User: The target is a SUI1 domain-containing protein from Mesangiospermae.

Target sequence: MSELDNQLPTAFDPFAEANAEDSSAGTKEYVHIRIQQRNGRKSLTTVQGLKKEFSYNKILKDLKKEFCCNGTVVDDPELGQVIQLQGDQRKNVSTFLAQAGIVKKEHIKIHGF

Starting minibinder sequence: GDEDEEDRRLIRKIRIIAAKLAAAIRRLIEILQSGGGGSPSARREIRFLRLRISLYAQQLAATIRKLKRRQQQ

Backbone model:
């Protein structure tokens, strides 16, 4: 398991310049991972701020498979597309996005407890 | 001017995304040619690569469309 993960370094992507240039082109864009309480007792993890060119449904599909949890993509008129996952998945999502090379670890903000 | 700088920025972005896409595809082919799709760790890397390839392709297409729209105006 670790041998193939060593070939997917997120911090050492030699082409990070394109992603950094997008971030520095006028806005520091962060991915925000939050915990949200609902009526009933189960919490909800939200993921906001992924690049708008990405298919959120494809990312959600992989997250649901990886964490064995329910989830959905919602369209918020002010925030855009937001991924919602059942349960407190904050650490799991942060690790996944960084390992998949989708978001730099430095650009992920985890909120709440 | 500013239009020329934006076009050059988009062209650089296209080249970098295309290189990332090509590298991900080469890595995927390497794993599949080695017969490595049977182990659990290889299957996880294949899933990451397939997701990355899909997202880079979407980003590339969107960036190319943006450049073409600018050049048609």
């Amino acid at each position: 398991m670790s041998e193939l993960d060593n070939q997917l370094p997120t911090a050492f992507d030699p082409f990070a310049e394109a992603n950094a240039e997008d971030s520095s082109a006028g806005t520091k864009e962060y991915v925000h991972i939050r915990i949200q309480q609902r009526n009933g007792r189960k919490s909800l993890t939200t993921v906001q701020g992924l690049k708008k060119e990405f298919s959120y449904n494809k990312i959600l599909k992989d997250l649901k498979k990886e964490f064995c949890c329910n989830g959905t993509v919602v369209d918020d008129p002010e925030l855009g597309q937001v991924i919602q996952l059942q349960g407190d998945q904050r650490k799991n999502v942060s690790t996944f996005l960084a390992q998949a090379g989708i978001v730099k670890k430095e650009h992920i903000k985890i909120h709440g407890f | 001017g500013d239009e020329d700088e934006e076009d050059r920025r988009l062209i650089r972005k296209i080249r970098i995304i295309a290189a990332k896409l090509a590298a991900a595809i080469r890595r995927l082919i390497e794993i599949l040619q080695s017969g490595g799709g049977g182990s659990p760790s290889a299957r996880r890397e294949i899933r990451f690569l397939r997701l990355r390839i899909s997202l880079y392709a979407q980003q590339l297409a969107a960036t190319i469309r943006k450049l073409k729209r600018r050049q048609q105006q």

Expert: All structures and binding effects here are computed estimates, and none has been tested by experiment.

User: The first round puts aspartate in place of Glu45 in the binder's second helix, a residue with no steady target contact. What happens?

Expert: The predicted effect is negative, and the starting sequence remains the working design. The model cannot place the variant confidently. Contacts don't explain this, though aspartate's weaker preference for helices may contribute.

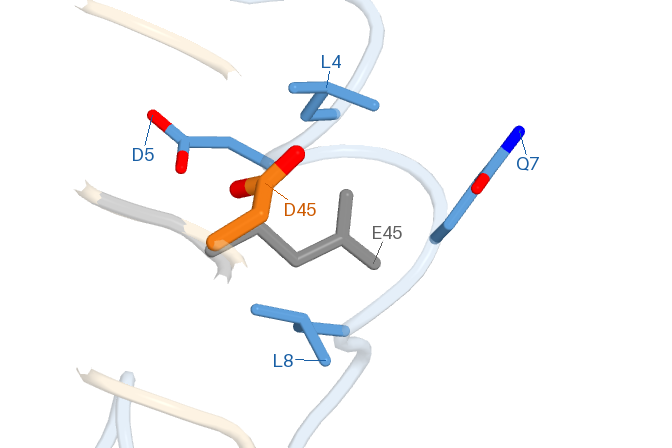
Aspartate in place of Glu45, overlaid on the earlier pose, with the old side chain gray, the new one orange and target Leu4, Asp5, Gln7 and Leu8 blue. Only one of the repeated predictions is pictured each time, with dashes for its possible hydrogen bonds; the text follows the consensus of the predictions, so the two can differ.

User: What about isoleucine in place of Ala18, in the first helix, with arginine in place of Lys66, in the second? Neither original holds a steady contact.

Expert: The pair is computed to be favorable and enters the working design. The binder shifts on the target, and Arg66 grazes target Glu53, while Ile18 finds no lasting partner. The repositioning may matter more than that faint contact, and neither substitution can be credited alone.

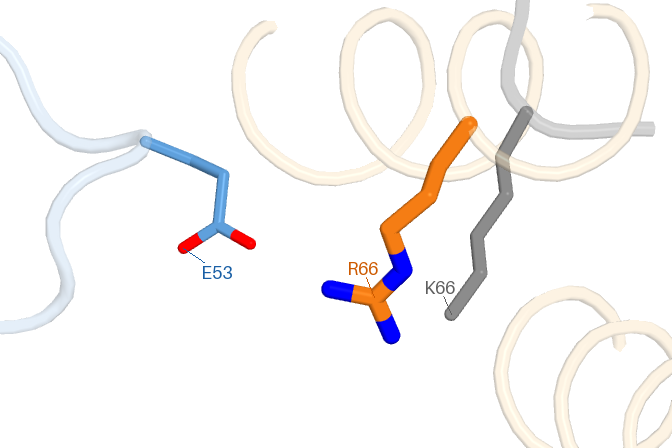
Arginine in place of Lys66, with target Glu53.

User: Binder Arg52 hydrogen-bonds to the backbone of target Ala100. How does leucine in place of Arg52 fare?

Expert: It brings a large predicted loss and is dropped. No reliable binding arrangement emerges. Leucine's side chain cannot donate a hydrogen bond, so arginine's link to the target backbone probably helps anchor the second helix.

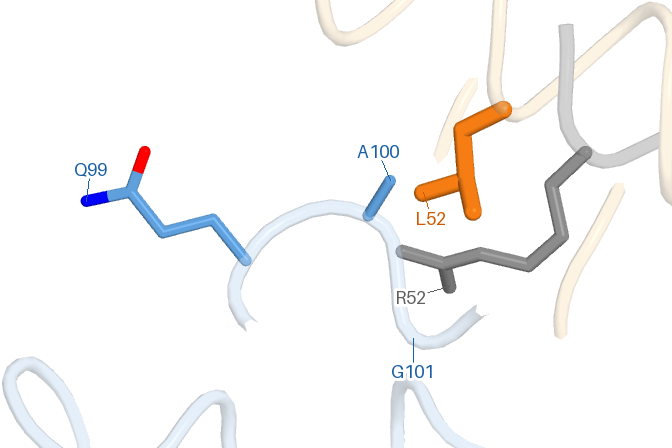
Leucine in place of Arg52, with target Gln99, Ala100 and Gly101.

User: The next round combines tyrosine in place of Ile16, methionine in place of Arg26 and valine in place of Leu55. Ile16 rests against target Ala18, Arg26 has no steady partner, and Leu55 nestles among target Phe54, Ile59 and Ile102.

Expert: By the model, this variant is far less likely to bind, so the working design stands. Its position on the target is uncertain. Valine may be too short to fill the hydrophobic patch, or tyrosine too bulky at 16, but the effects cannot be separated.

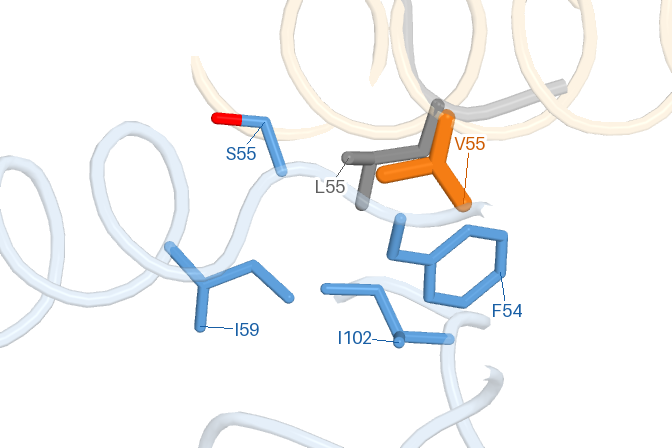
Valine in place of Leu55, overlaid on the earlier pose, with target Phe54, Ser55, Ile59 and Ile102.

User: Consider tyrosine in place of Lys13, valine in place of Ala19 and asparagine in place of Gln58. On the target, Lys13 forms a salt bridge with Glu53, Ala19 touches Ala18, and Gln58 hydrogen-bonds to the Ser55 backbone.

Expert: The prediction is essentially unchanged, and none is kept. Tyr13 and Asn58 make only glancing contacts, while Val19 meets target Pro14 and Phe15. Binder Leu55 gains contact with target Ser55, and binder Tyr56 loses its hydrogen bond to the target's Gly101 backbone. Gains and losses may cancel.

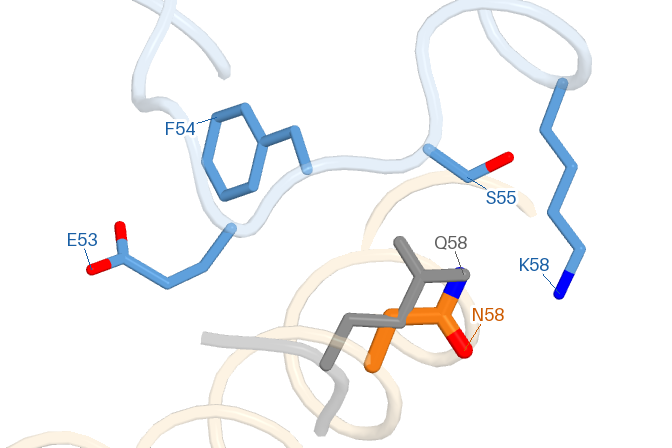
Asparagine in place of Gln58, with target Glu53, Phe54, Ser55 and Lys58.

User: Binder Gln59 lies against Glu53 and Phe54 in a target loop. What does glutamate in place of Gln59 do?

Expert: It gives a large predicted gain and joins the working design. Glu59 forms a salt bridge with target Lys51, which plausibly outweighs the nearby negative charge of target Glu53. Binder Arg52 and Tyr56 also gain contact with target Ile102 and Phe54, respectively, although binder Leu51 loses touch with Ile102.

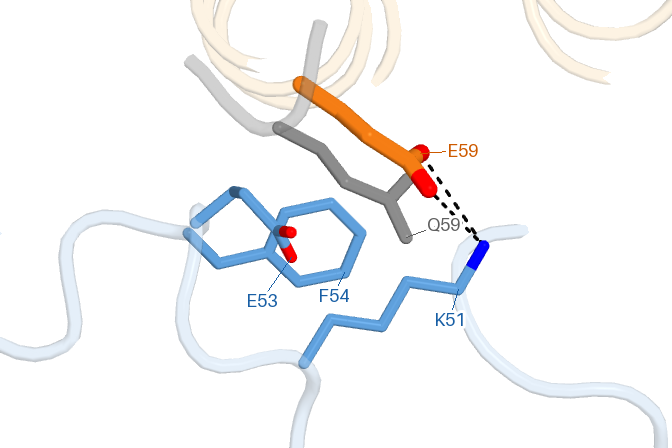
Glutamate in place of Gln59, with target Lys51, Glu53 and Phe54.

User: How about glycine in place of Arg44, histidine in place of Leu51 and valine in place of Tyr56? On the target, Arg44 pairs with Glu66 and hydrogen-bonds to Gln99, Leu51 sits against Lys58, Asp62 and Phe96, and Tyr56 contacts Phe54 and the Gly101 backbone.

Expert: The combination is computed to be strongly unfavorable and is discarded. The model finds no convincing complex. Glycine removes a salt bridge and can loosen a helix, histidine brings polarity to a greasy contact, and valine lacks tyrosine's reach. Any of these could be responsible.

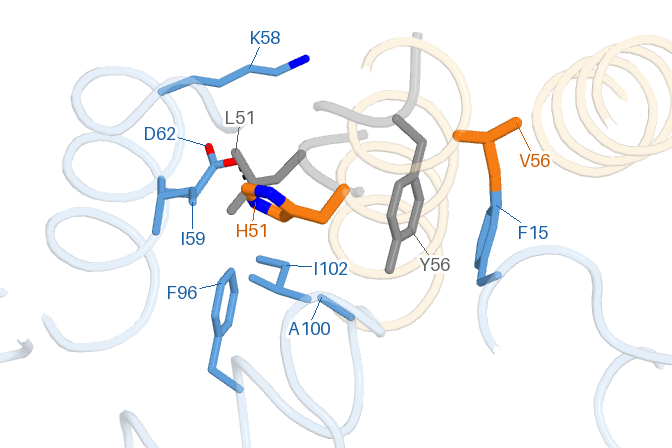
Histidine in place of Leu51 and valine in place of Tyr56, with target Phe15, Lys58, Asp62, Phe96 and Ile102.

User: Binder Ser54 hydrogen-bonds to target Lys58. Does alanine in place of Ser54 matter?

Expert: The predicted effect is neutral, and serine stays. Alanine still touches target Lys58, and binder Gln58 gains contact with target Ser55. The hydrogen bond seems dispensable, perhaps because water can satisfy the lysine just as well.

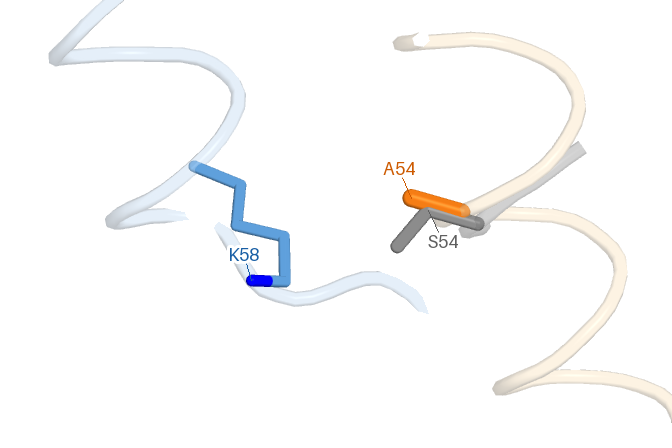
Alanine in place of Ser54, with target Lys58.

User: Next come tyrosine in place of Arg15, tyrosine in place of Phe48 and lysine in place of Leu51. On the target, Arg15 brushes Glu17, Phe48 lies against Phe96, Gln99 and Ala100, and Leu51 meets Lys58, Asp62 and Phe96.

Expert: The predicted effect is strongly negative, leaving the working design as it is. The binder has no dependable placement. Adding a hydroxyl and a charge beside target Phe96 could spoil the hydrophobic contact, though this round isolates no cause.

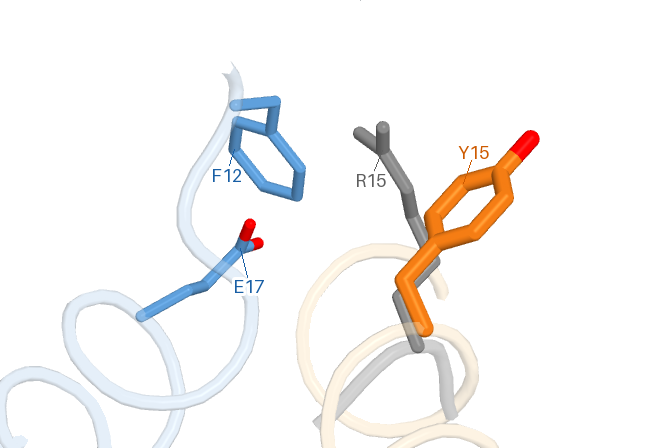
Tyrosine in place of Arg15, overlaid on the earlier pose, with target Phe12 and Glu17.

User: And arginine in place of Gln58, the binder residue that hydrogen-bonds to the target's Ser55 backbone?

Expert: The model makes this design more likely to bind, and Arg58 is carried forward. It lies against target Ser55, while binder Ile16 and Arg26 pick up contacts with target Ala20 and Phe15, respectively. The gain may come partly from these adjustments along the first helix.

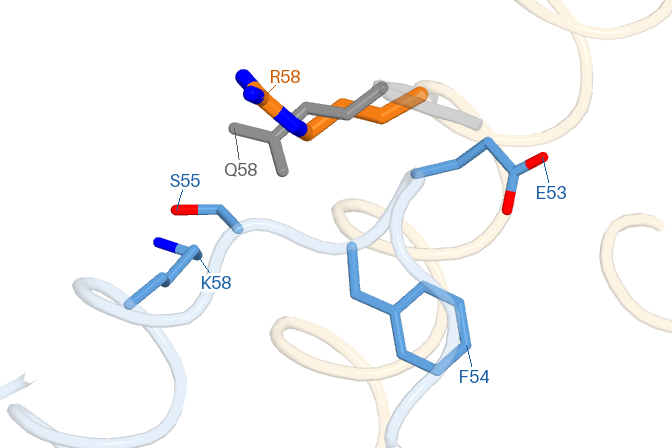
Arginine in place of Gln58, with target Glu53, Phe54, Ser55 and Lys58.

User: Binder Ala22 only skims target Phe15. What comes of leucine in place of Ala22?

Expert: There is no clear predicted change, so alanine remains. Leucine makes fuller contact with the phenylalanine ring, but extra hydrophobic contact here apparently adds little.

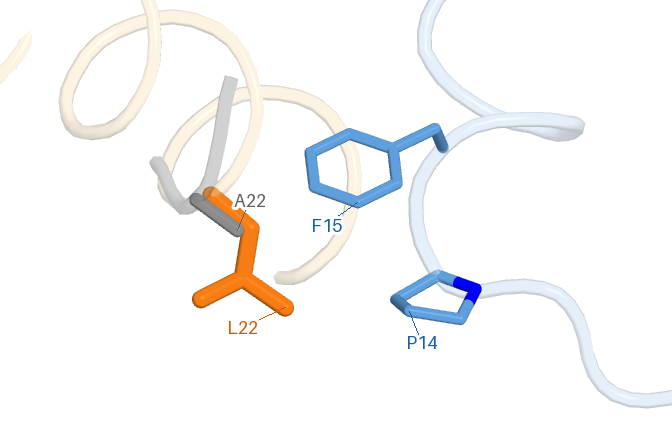
Leucine in place of Ala22, with target Pro14 and Phe15.

User: What about tyrosine in place of Phe48 on its own? That phenylalanine sits against target Phe96, Gln99 and Ala100.

Expert: The predicted loss is large, and the substitution is rejected. The model no longer settles on a binding arrangement. Tyrosine adds only a hydroxyl, which suggests the site lacks room or a partner for it. This could suffice to explain the earlier loss involving Tyr48, without clearing the other substitutions made then.

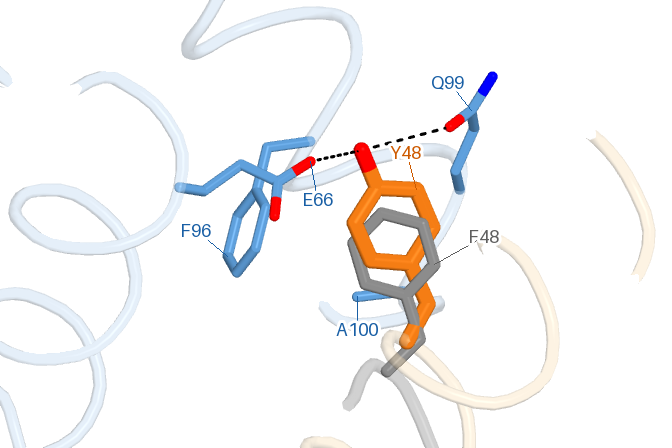
Tyrosine in place of Phe48, with target Glu66, Phe96, Gln99 and Ala100.

User: Take isoleucine in place of Lys20, methionine in place of Arg47 and leucine in place of Phe48. On the target, Lys20 touches Ala18 and lies near the like-charged Lys51, Arg47 forms a salt bridge with Glu66, and Phe48 contacts Phe96, Gln99 and Ala100.

Expert: Together they are computed to be favorable, and all enter the working design. Leu48 keeps phenylalanine's partners, Met47 reaches target Asp62 and Phe96, and Ile20 just grazes target Ala18. Binder Arg52 adds a hydrogen bond to the target's Gln99 backbone, while the first helix loses contacts with target Glu17 and Ala20. Better hydrophobic coverage and less charge repulsion may outweigh the lost contacts, but the credit cannot be divided.

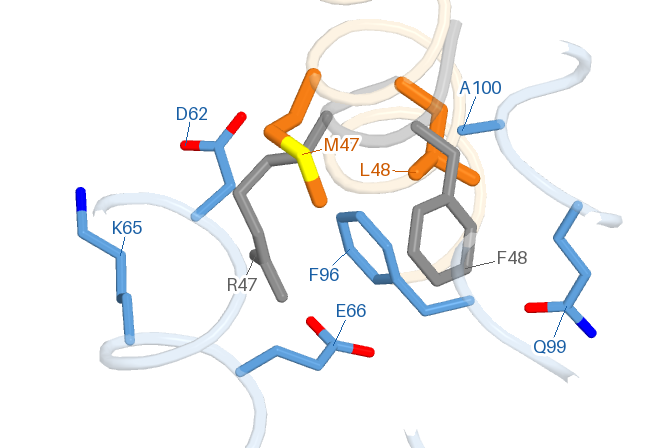
Leucine in place of Phe48 and methionine in place of Arg47, with target Asp62, Glu66, Phe96, Gln99 and Ala100.

User: Binder Arg52 now hydrogen-bonds to the backbone at target Gln99 and Ala100 and leans on target Ile102. How does asparagine in place of Arg52 do?

Expert: It is much less likely to bind, by the model, and arginine stays. The complex is poorly defined. Asparagine can donate hydrogen bonds but is short and uncharged. Taken with the leucine result, this suggests a need for both reach and a donor, and perhaps positive charge.

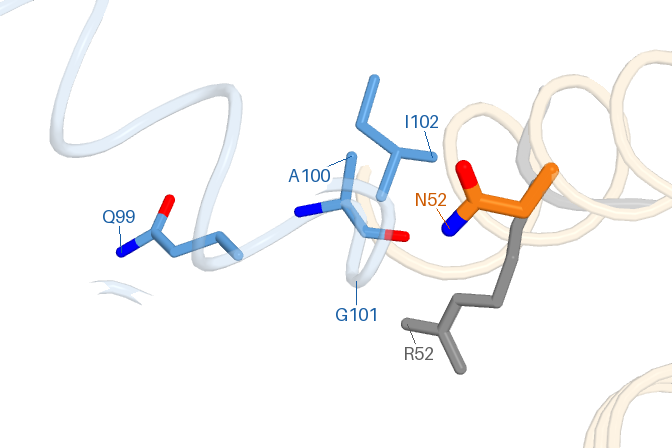
Asparagine in place of Arg52, overlaid on the earlier pose, with target Gln99, Ala100, Gly101 and Ile102.

User: Another round has glutamate in place of Arg52, phenylalanine in place of Leu55 and alanine in place of Glu59. On the target, Arg52 holds that same backbone, Leu55 touches Phe54, Ser55, Ile59 and Ile102, and Glu59 pairs with Lys51.

Expert: The predicted effect is sharply negative, and nothing is retained. No trustworthy placement is found. Glutamate cannot donate to backbone carbonyls, alanine gives up the salt bridge, and phenylalanine may crowd its site. Other replacements of Arg52 are costly alone, so this says little about Phe55.

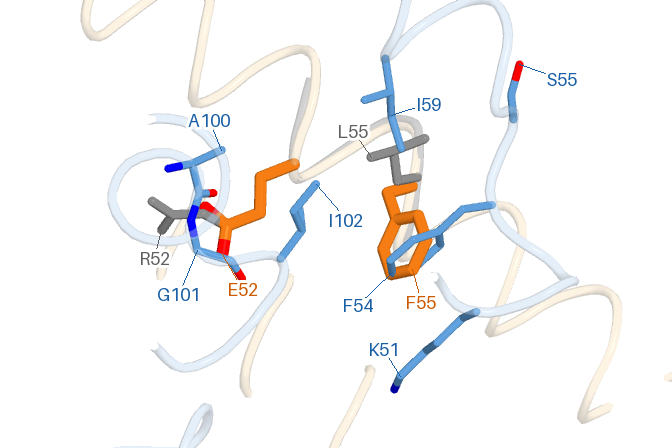
Phenylalanine in place of Leu55 and glutamate in place of Arg52, overlaid on the earlier pose, with target Phe54, Ile59, Ala100 and Ile102.

User: In the current model, binder Arg58 touches target Ser55 and hydrogen-bonds to the target's Glu53 backbone. What about lysine in place of Arg58?

Expert: The two come out about level in the prediction, and arginine is kept. Lysine preserves the backbone hydrogen bond without the Ser55 contact, so a long, positive donor seems sufficient.

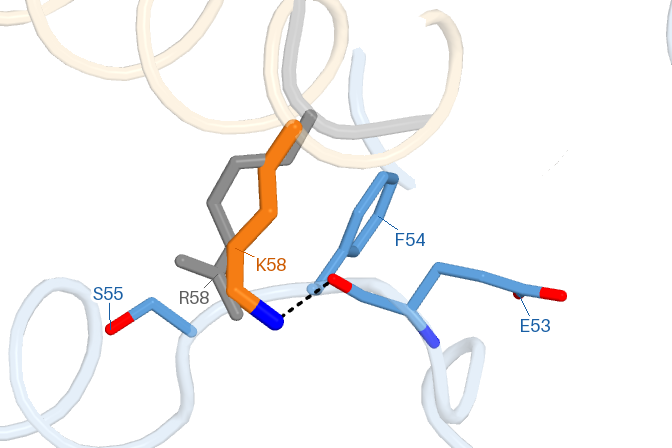
Lysine in place of Arg58, with target Glu53, Phe54 and Ser55.

User: What follows from tyrosine in place of Arg8 and phenylalanine in place of Leu51? Arg8 has no steady contact, while Leu51 fits among target Lys58, Ile59, Asp62 and Phe96.

Expert: A large predicted loss follows, and both are set aside. The model cannot position this binder with confidence. An aromatic ring overfilling leucine's space is the likelier cause, although Tyr8 cannot be excluded.

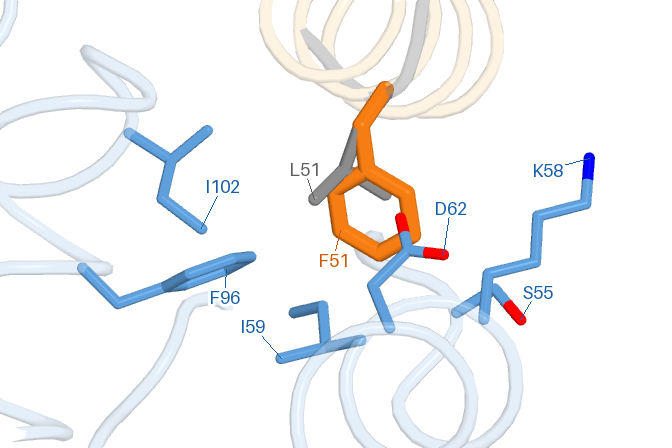
Phenylalanine in place of Leu51, overlaid on the earlier pose, with target Lys58, Ile59, Asp62 and Phe96.

User: Binder Lys13 now makes only slight contact with target Glu53. What does glutamate in place of Lys13 change?

Expert: The predicted outcome is about the same, and lysine stays. Glu13 has no steady partner and the binder shifts, suggesting that the charge here matters little.

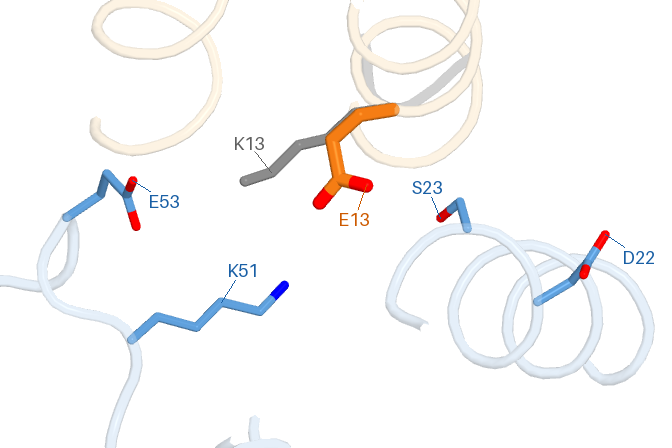
Glutamate in place of Lys13, with target Asp22, Ser23, Lys51 and Glu53.

User: Which design comes out best overall?

Expert: The working design carrying Ile18, Ile20, Met47, Leu48, Arg58, Glu59 and Arg66. It shows a large predicted gain over the start and has a confidently modelled interface.

Final sequence: GDEDEEDRRLIRKIRIIIAILAAAIRRLIEILQSGGGGSPSARREIMLLRLRISLYARELAATIRRLKRRQQQ

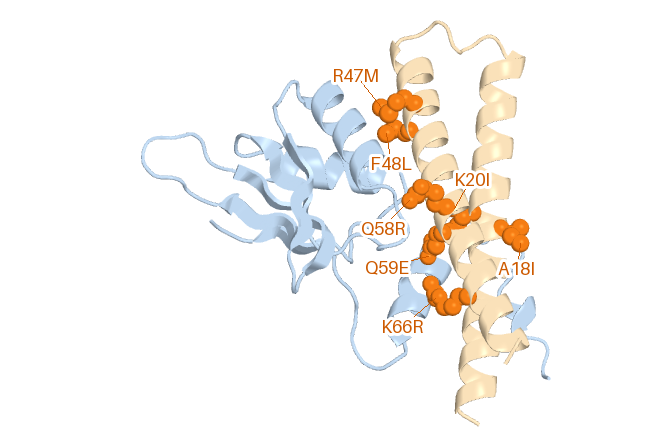
The final complex, with the target pale blue, the binder pale orange and side chains that differ from the start as orange spheres.

User: What does this target want from a binder?

Expert: The predictions favor a helix that lays nonpolar side chains over target Phe54, Ile59, Phe96, Ala100 and Ile102. In the binder, these are Met47, leucine or phenylalanine at 48, and leucines at 51 and 55, with Tyr56 alongside. Polar anchors surround them: Arg52 for the target backbone at Gln99 and Ala100, Glu59 for target Lys51, and arginine or lysine at 58 for the target's Glu53 backbone. Binder Arg44 pairs with target Glu66, though its contribution is never isolated. Binder positions 13, 22 and 54 appear more forgiving.

The predictions argue against replacing Arg52, putting tyrosine at 48 or shortening Glu45 to aspartate. They also favor leaving Leu51 and Leu55 alone, with the caveat that their replacements all come alongside other substitutions.